User: How can a small helical binder grip a site that mixes greasy patches with small polar side chains and scattered charges? The target is an insertion element IS402-like domain-containing protein from Actinomycetes.

Target sequence: MEVLARRLVPDEMWEVARALMPGRRPRRQGGGRAAADARTVMTAVVYVITSGCAWQNLPPAFGVTVPTAHRWFTRWTEANLWQNLCESTAHDPALAEWTRAIRDAAACRVYD

Starting binder: EEFAEELKEKFEEILAKSPGFSSDEEDEIVDYMFDNLRSFMAFIKKMGKSSSSPVLREIFQEVLIHLFEEFLNA

Here is the predicted structure of the unmutated complex.
């Protein structure tokens, strides 16, 4: 699973993406409702949007529920995350190629 | 078209090398993988000849093959 996650969301891409997201931890320590790991959620979202699969077919192996993945995709798309990611990775041509592909895929999926 | 056929051949090769599963388990996994491939091909066709298609195909193939192998080893 870690190999898949690193193919879909490389470490360098995640560092940029994390800085673009407002990170919110639940105020309660160790108790209450656990928040889904944002990197794990991003990995699941990137798979669905770049693979073309239906959201309900998100592989369970990613460890993210369908409603969670779809909700975060919507939030990130509304916040223009994908475009900001492209702009922030433009210095690395290989990474920029992938982040552009993700942006284009997200735009294709917004009408789903 | 060549991409889809090549990926199908890779699935069949992996199945041939992965004994020990019942035919029911193999059929279920194969159906799942072919459904993913079908969805991807429809998606790529929808995107047309964008410059993103080659990298999408490359990453999809790598990820789907690895995901398939993980299912077989689970």

Model: It has to cover the nonpolar surface without stranding polar groups away from water. The starting binder meets the site mainly through its second and third helices. Every structure and outcome here is a computed prediction, with no lab measurement behind it. Each mutant is compared with the reference, the best design so far, and all swaps are in the binder.

User: What does D27K do? D27, on helix 2, has no lasting contact with the target.

Model: Computed binding stays about level, so the reference stands. K27 is also out of reach, which probably explains why reversing the charge matters little. Elsewhere, binder L56 meets target W98, and binder E58 forms a salt bridge with target R7.

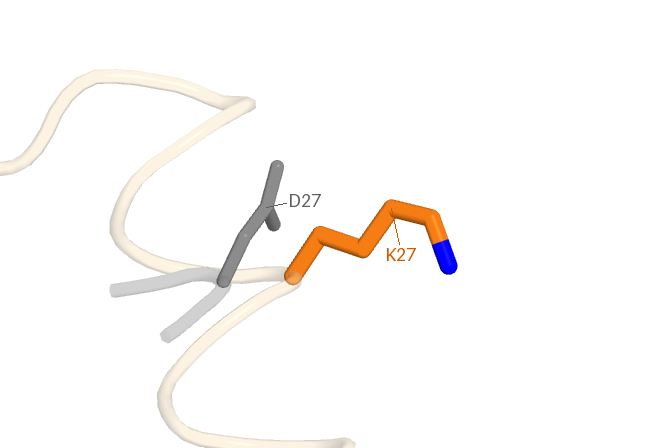
D27K, with no target residue near enough to draw; close-ups show old side chains in gray, new ones in orange and target residues in blue. Throughout, dashed lines are the polar contacts of just the one model drawn; the text goes by what most predictions agree on, which may be fewer bonds.

User: And F40M+K46A+V55I? On helix 2, F40 rests on target S51 and K46 on target C108. V55, on helix 3, lies against target E97 and W98.

Model: Computed binding goes down sharply, and the mutant is dropped. The model cannot place it reliably. Losing the ring at 40 may remove support, but no swap is tested separately here.

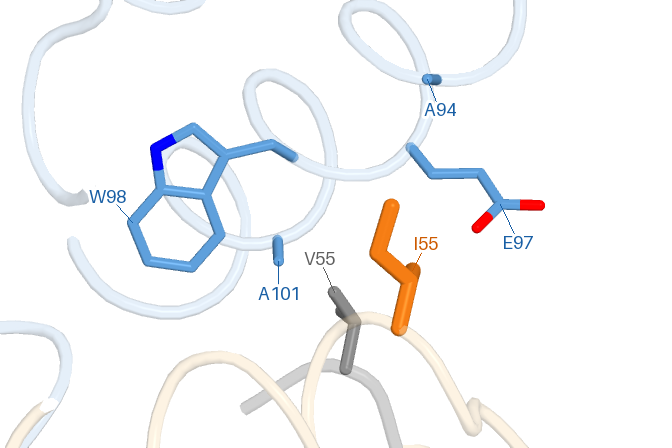
V55I with target A94, E97, W98 and A101.

User: What about F43Y alone? This helix 2 ring nestles among target T50, G52, A105, C108 and R109.

Model: The predicted effect is strongly negative, with no dependable bound arrangement, so F43 stays. Tyrosine adds only a hydroxyl, which suggests a snug pocket lacking either room or a hydrogen-bond partner for it.

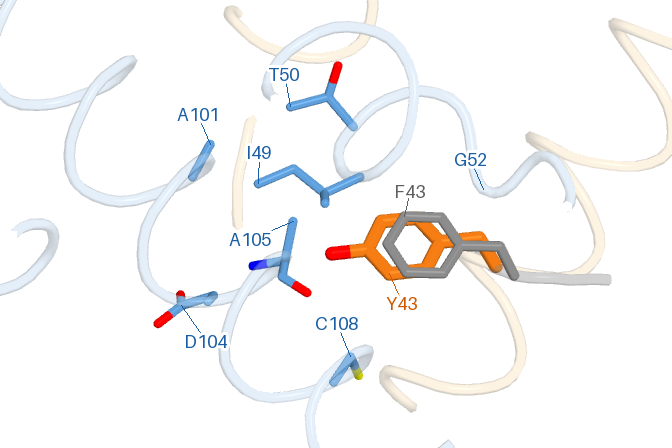
F43Y with target T50, G52, A105 and C108.

User: K46 leans on target C108. How does K46R fare?

Model: The predicted effect is neutral, and the reference is unchanged. R46 only grazes C108. Binder E58 pairs with target R7, while binder F43 loses target R109. Either long, positive side chain seems acceptable here.

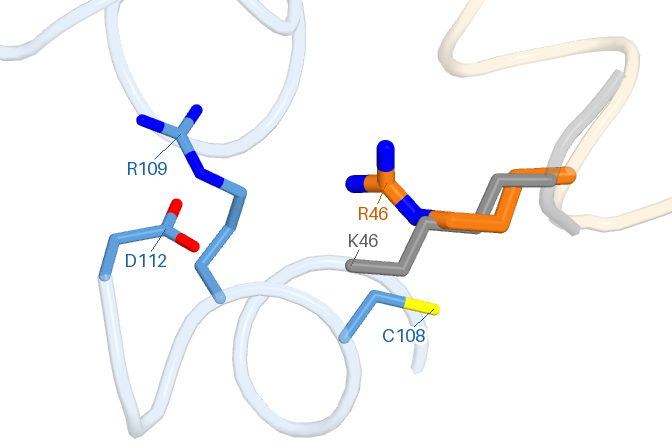
K46R with target C108, R109 and D112.

User: N36, on helix 2, hydrogen-bonds to target Y47. What happens with N36H?

Model: Computed binding goes up, making this the reference. H36 keeps that bond, adds one to the backbone of target N57, and fits against target Y47, C53, N57 and P59. The imidazole probably helps by combining polar atoms with a flat packing surface. Again the E58 bridge to target R7 appears and F43 loses target R109.

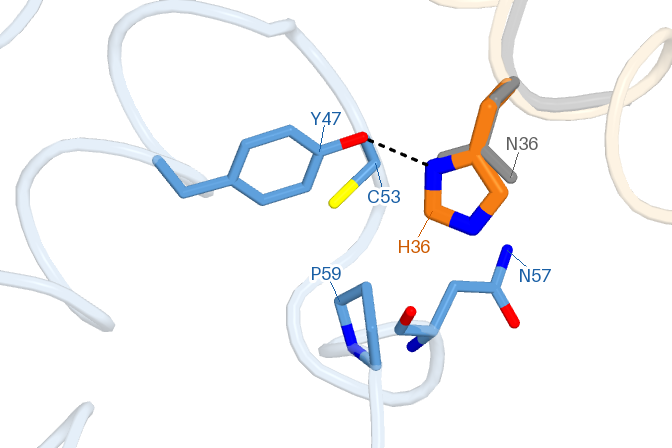
N36H with target Y47, C53, N57 and P59.

User: How about S39A+F43L+I59M+V63T? S39 skims target S51, G52 and C53, and F43 fills its pocket. On helix 3, I59 touches target R7 and W98, and V63 touches target L4, L8 and Y47.

Model: A large drop in computed binding rules this out, and no trustworthy complex emerges. Leucine may underfill the pocket at 43, though the other swaps could contribute.

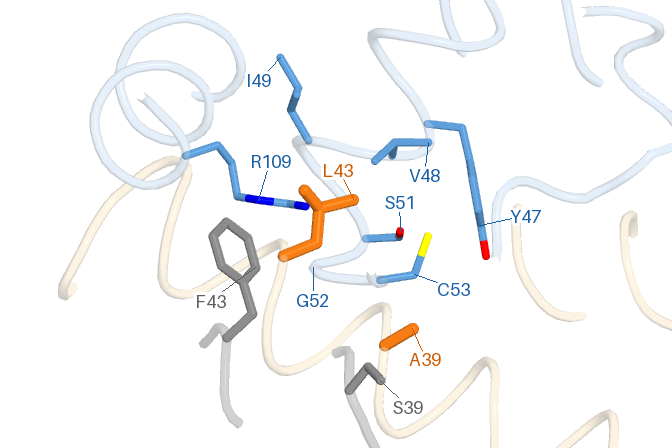
F43L and S39A, overlaid on the reference pose, with target Y47, S51, G52, C53 and R109.

User: And F40T+S52N+L64K? F40 sits on target S51, with a hydrogen bond between their backbones. Loop residue S52 touches target A101 and bonds to target D104. L64, on helix 3, brushes target Y47.

Model: The predicted effect is heavily negative, the placement is uncertain, and nothing is kept. Making two hydrophobic positions polar might weaken the interface or the binder's own core.

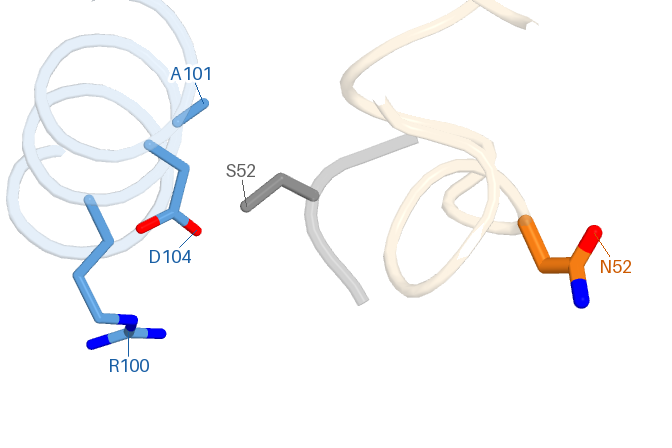
S52N, overlaid on the reference pose, with target R100, A101 and D104.

User: Near the end of helix 3, E70 lies against target M1 and bonds to its backbone. What does E70M give?

Model: Computed binding hardly moves, so E70 remains. M70 keeps the packing without the bond, suggesting that bond is dispensable. Binder Y32 gains a bond to the backbone of target N57, while binder S52 loses its bond to target D104.

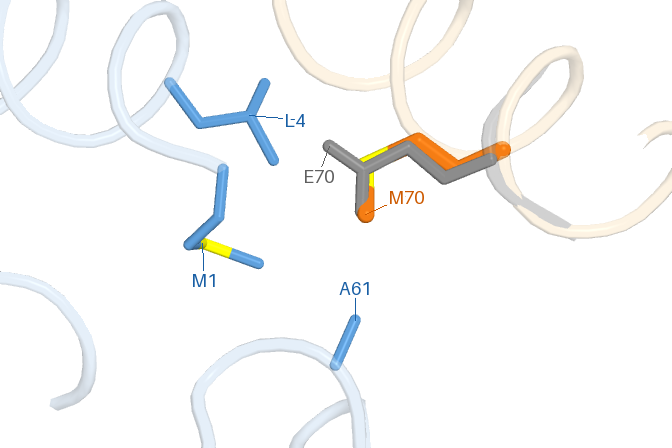
E70M with target M1, L4 and A61.

User: What of V63S+A74Q? V63 contacts target L4, L8 and Y47, while A74, at the binder's tail, has no regular partner.

Model: The predicted effect is positive, and both swaps enter the reference. S63 retains target L4 and Y47 but gives up L8, and Q74 stays free. A smaller side chain might let the helix settle better, but the contacts don't explain the gain or assign it to either swap.

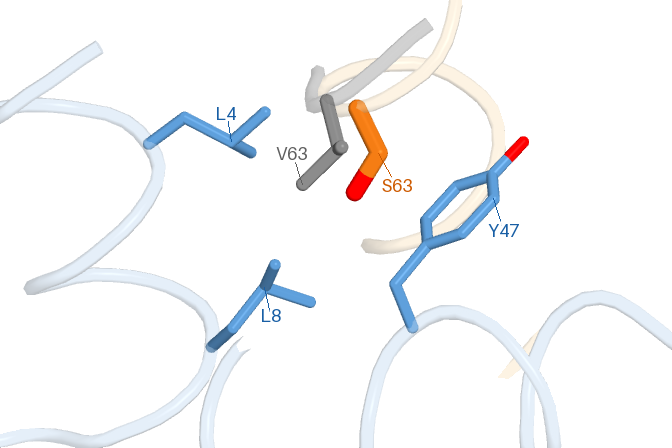
V63S with target L4, L8 and Y47.

User: Consider F40L+I59F+E62R. F40 covers target S51, I59 meets target R7 and W98, and E62, on helix 3, salt-bridges to that arginine.

Model: Computed binding goes down steeply, with no credible docking, so the reference holds. R62 would face a like charge, and F59 may crowd its neighbors. Neither explanation can be separated from the loss of F40.

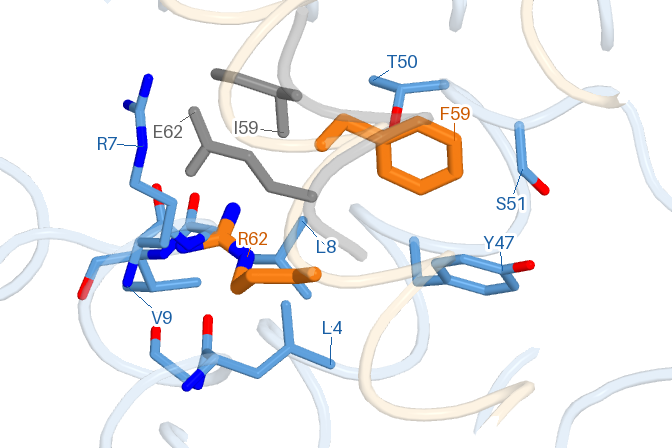
I59F and E62R, overlaid on the reference pose, with target L4, R7, L8, Y47 and T50.

User: What does F60W+L64K+L67Q do along helix 3? F60 touches target S51, L64 just reaches target Y47, and L67 sits among target M1, L4, Y47, P59 and F62.

Model: This mutant is set aside after a strongly negative predicted effect. Its position on the target is unresolved. Glutamine plausibly suits the greasy patch around 67 poorly, though tryptophan's bulk or lysine's charge could also matter.

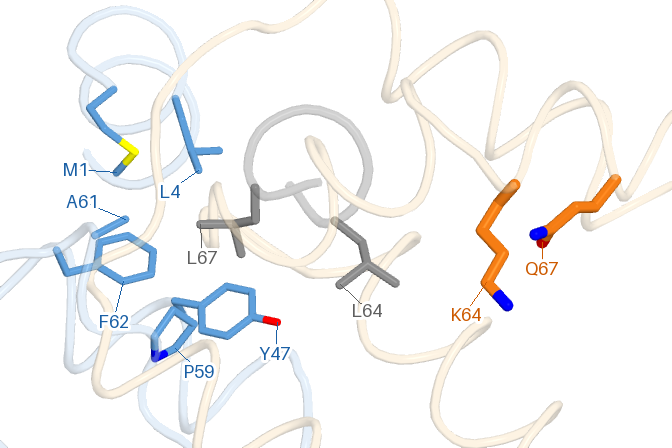
L67Q and L64K, overlaid on the reference pose, with target M1, L4, Y47, P59 and F62.

User: And H36Y+F43Y+E62K+E70W? H36 bonds to target Y47 and N57, F43 occupies its pocket, E62 pairs with target R7, and E70 touches target M1.

Model: Computed binding goes far down, no reliable complex forms in the model, and the reference stays. F43Y was damaging by itself and could account for this, so little is learned about the others.

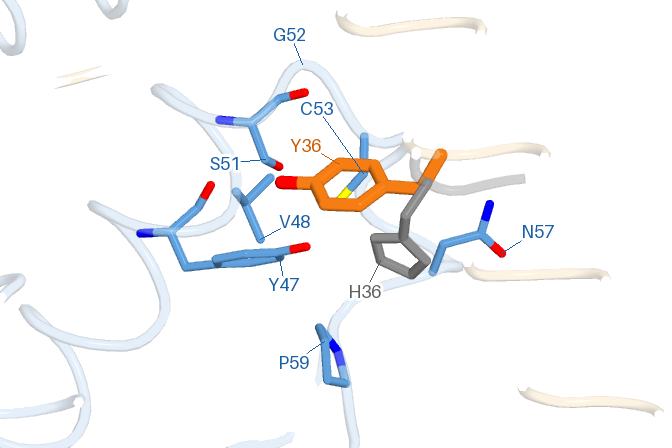
H36Y, overlaid on the reference pose, with target Y47, C53, N57 and P59.

User: How does A4E+D27K+D35N+V55I compare? A4 on helix 1 and D27 and D35 on helix 2 make no stable target contact. V55 rests on target E97 and W98.

Model: Up goes computed binding, and the whole set joins the reference. I55 keeps the same partners, N35 lightly touches target N57, and E4 and K27 remain clear. Isoleucine may cover the tryptophan better, though the credit can't be divided. Its success here hints that the earlier F40M+K46A+V55I suffered from its other swaps.

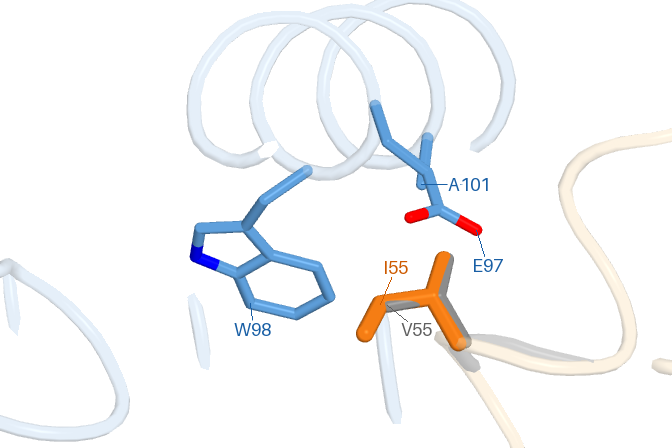
V55I with target E97, W98 and A101.

User: What about F43Y+K46M+E62L+L64H? F43 is in its pocket, K46 touches target C108 and now salt-bridges to target D112, E62 pairs with target R7, and L64 grazes target Y47.

Model: The predicted effect is severely negative, leaving no convincing bound structure and nothing to carry forward. F43Y is again the likeliest cause, perhaps compounded by removing charged partners for the target.

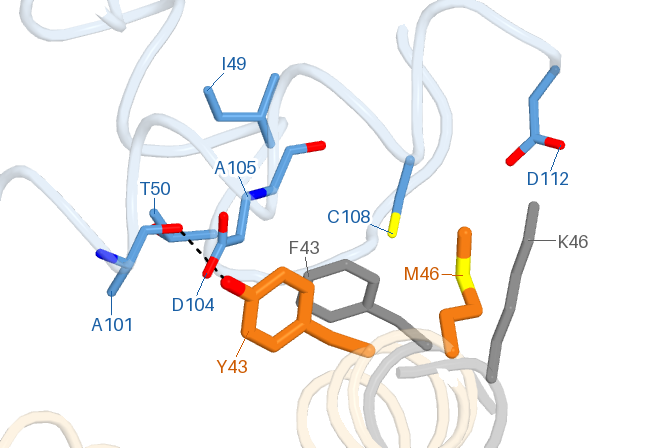
F43Y and K46M with target T50, A105, C108 and D112.

User: And Y32F+S51G+E70Q? Y32, on helix 2, skims target P59, loop residue S51 skims target R100, and E70 lies on target M1.

Model: Computed binding goes up, giving a new reference. F32 settles onto P59, Q70 stays on M1, and G51 has no lasting contact. Binder F43 regains target R109, M47 reaches target A105, and S50 bonds to target D104. Meanwhile binder K46 loses its bridge, and S52 and L56 leave target A101. Ring packing on proline or a more flexible loop could be responsible, but neither is isolated.

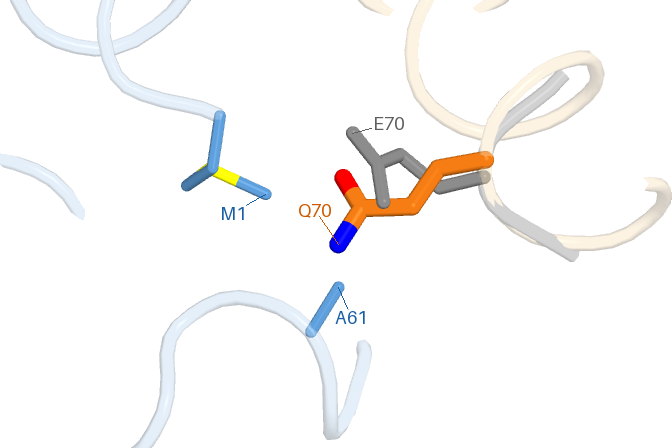
E70Q with target M1 and A61.

User: What does F21V+E25K+F71M do? F21 is in a loop, E25 on helix 2 and F71 on helix 3, and none consistently touches the target.

Model: The predicted effect is positive, and this becomes the reference. The new side chains also stay off the target, so contacts offer no explanation. An effect on the binder's own fold is possible.

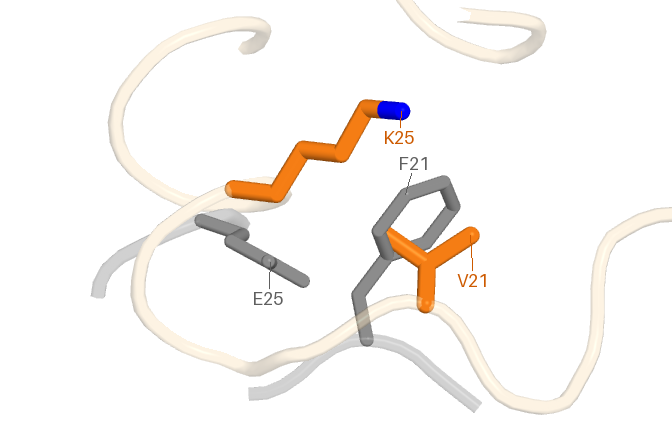
F21V and E25K, with no target residue near enough to draw.

User: Q70 now only brushes target M1 and A61. What about Q70M?

Model: Computed binding is essentially unchanged, so Q70 stays. M70 sits more fully on M1, but, as before, methionine at this edge appears to add little.

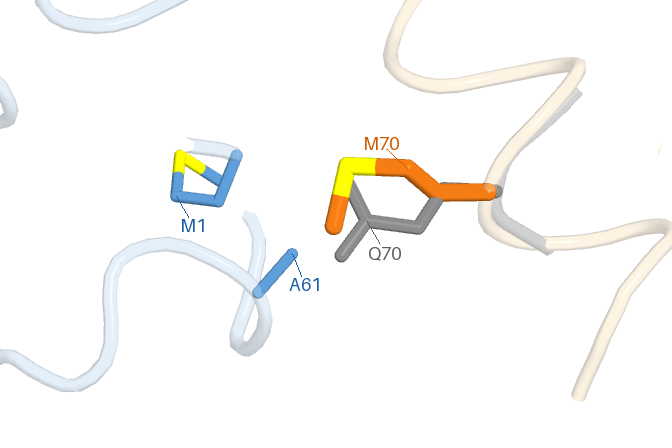
Q70M with target M1 and A61.

User: Which design comes out best overall?

Model: The one carrying N36H, V63S+A74Q, A4E+D27K+D35N+V55I, Y32F+S51G+E70Q and F21V+E25K+F71M. Its computed binding is far above the start's, and its interface is predicted with confidence.

Final binder: EEFEEELKEKFEEILAKSPGVSSDKEKEIVDFMFNHLRSFMAFIKKMGKSGSSPILREIFQESLIHLFEQMLNQ

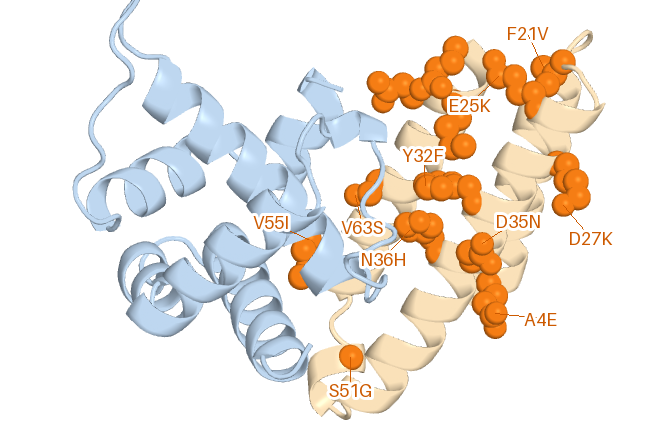
The final complex, with the target pale blue, the binder pale orange and side chains that differ from the start as orange spheres.

User: So what does this target want from a binder?

Model: The predictions most clearly favor phenylalanine at binder 43, in the pocket around target T50, G52, A105 and C108, and histidine at 36, bonding to target Y47 and N57. Single swaps support both.

The rest is less certain, resting on grouped swaps and modelled contacts. The favored design puts nonpolar side chains on the target: F32 on P59, F40 and F60 on S51, M47 by A105, I55 and I59 on W98, and L67 among L4, Y47, P59 and F62. Acidic binder residues 58 and 62 pair with target R7, binder S50 bonds to target D104, and a small serine suffices at 63. Binder positions 27, 46 and 70 tolerate some variation.

Above all, the predictions argue against tyrosine at 43. More tentatively, they disfavor replacing F40, removing the acid at 62, or putting polar side chains at 64 and 67, changes seen only alongside others.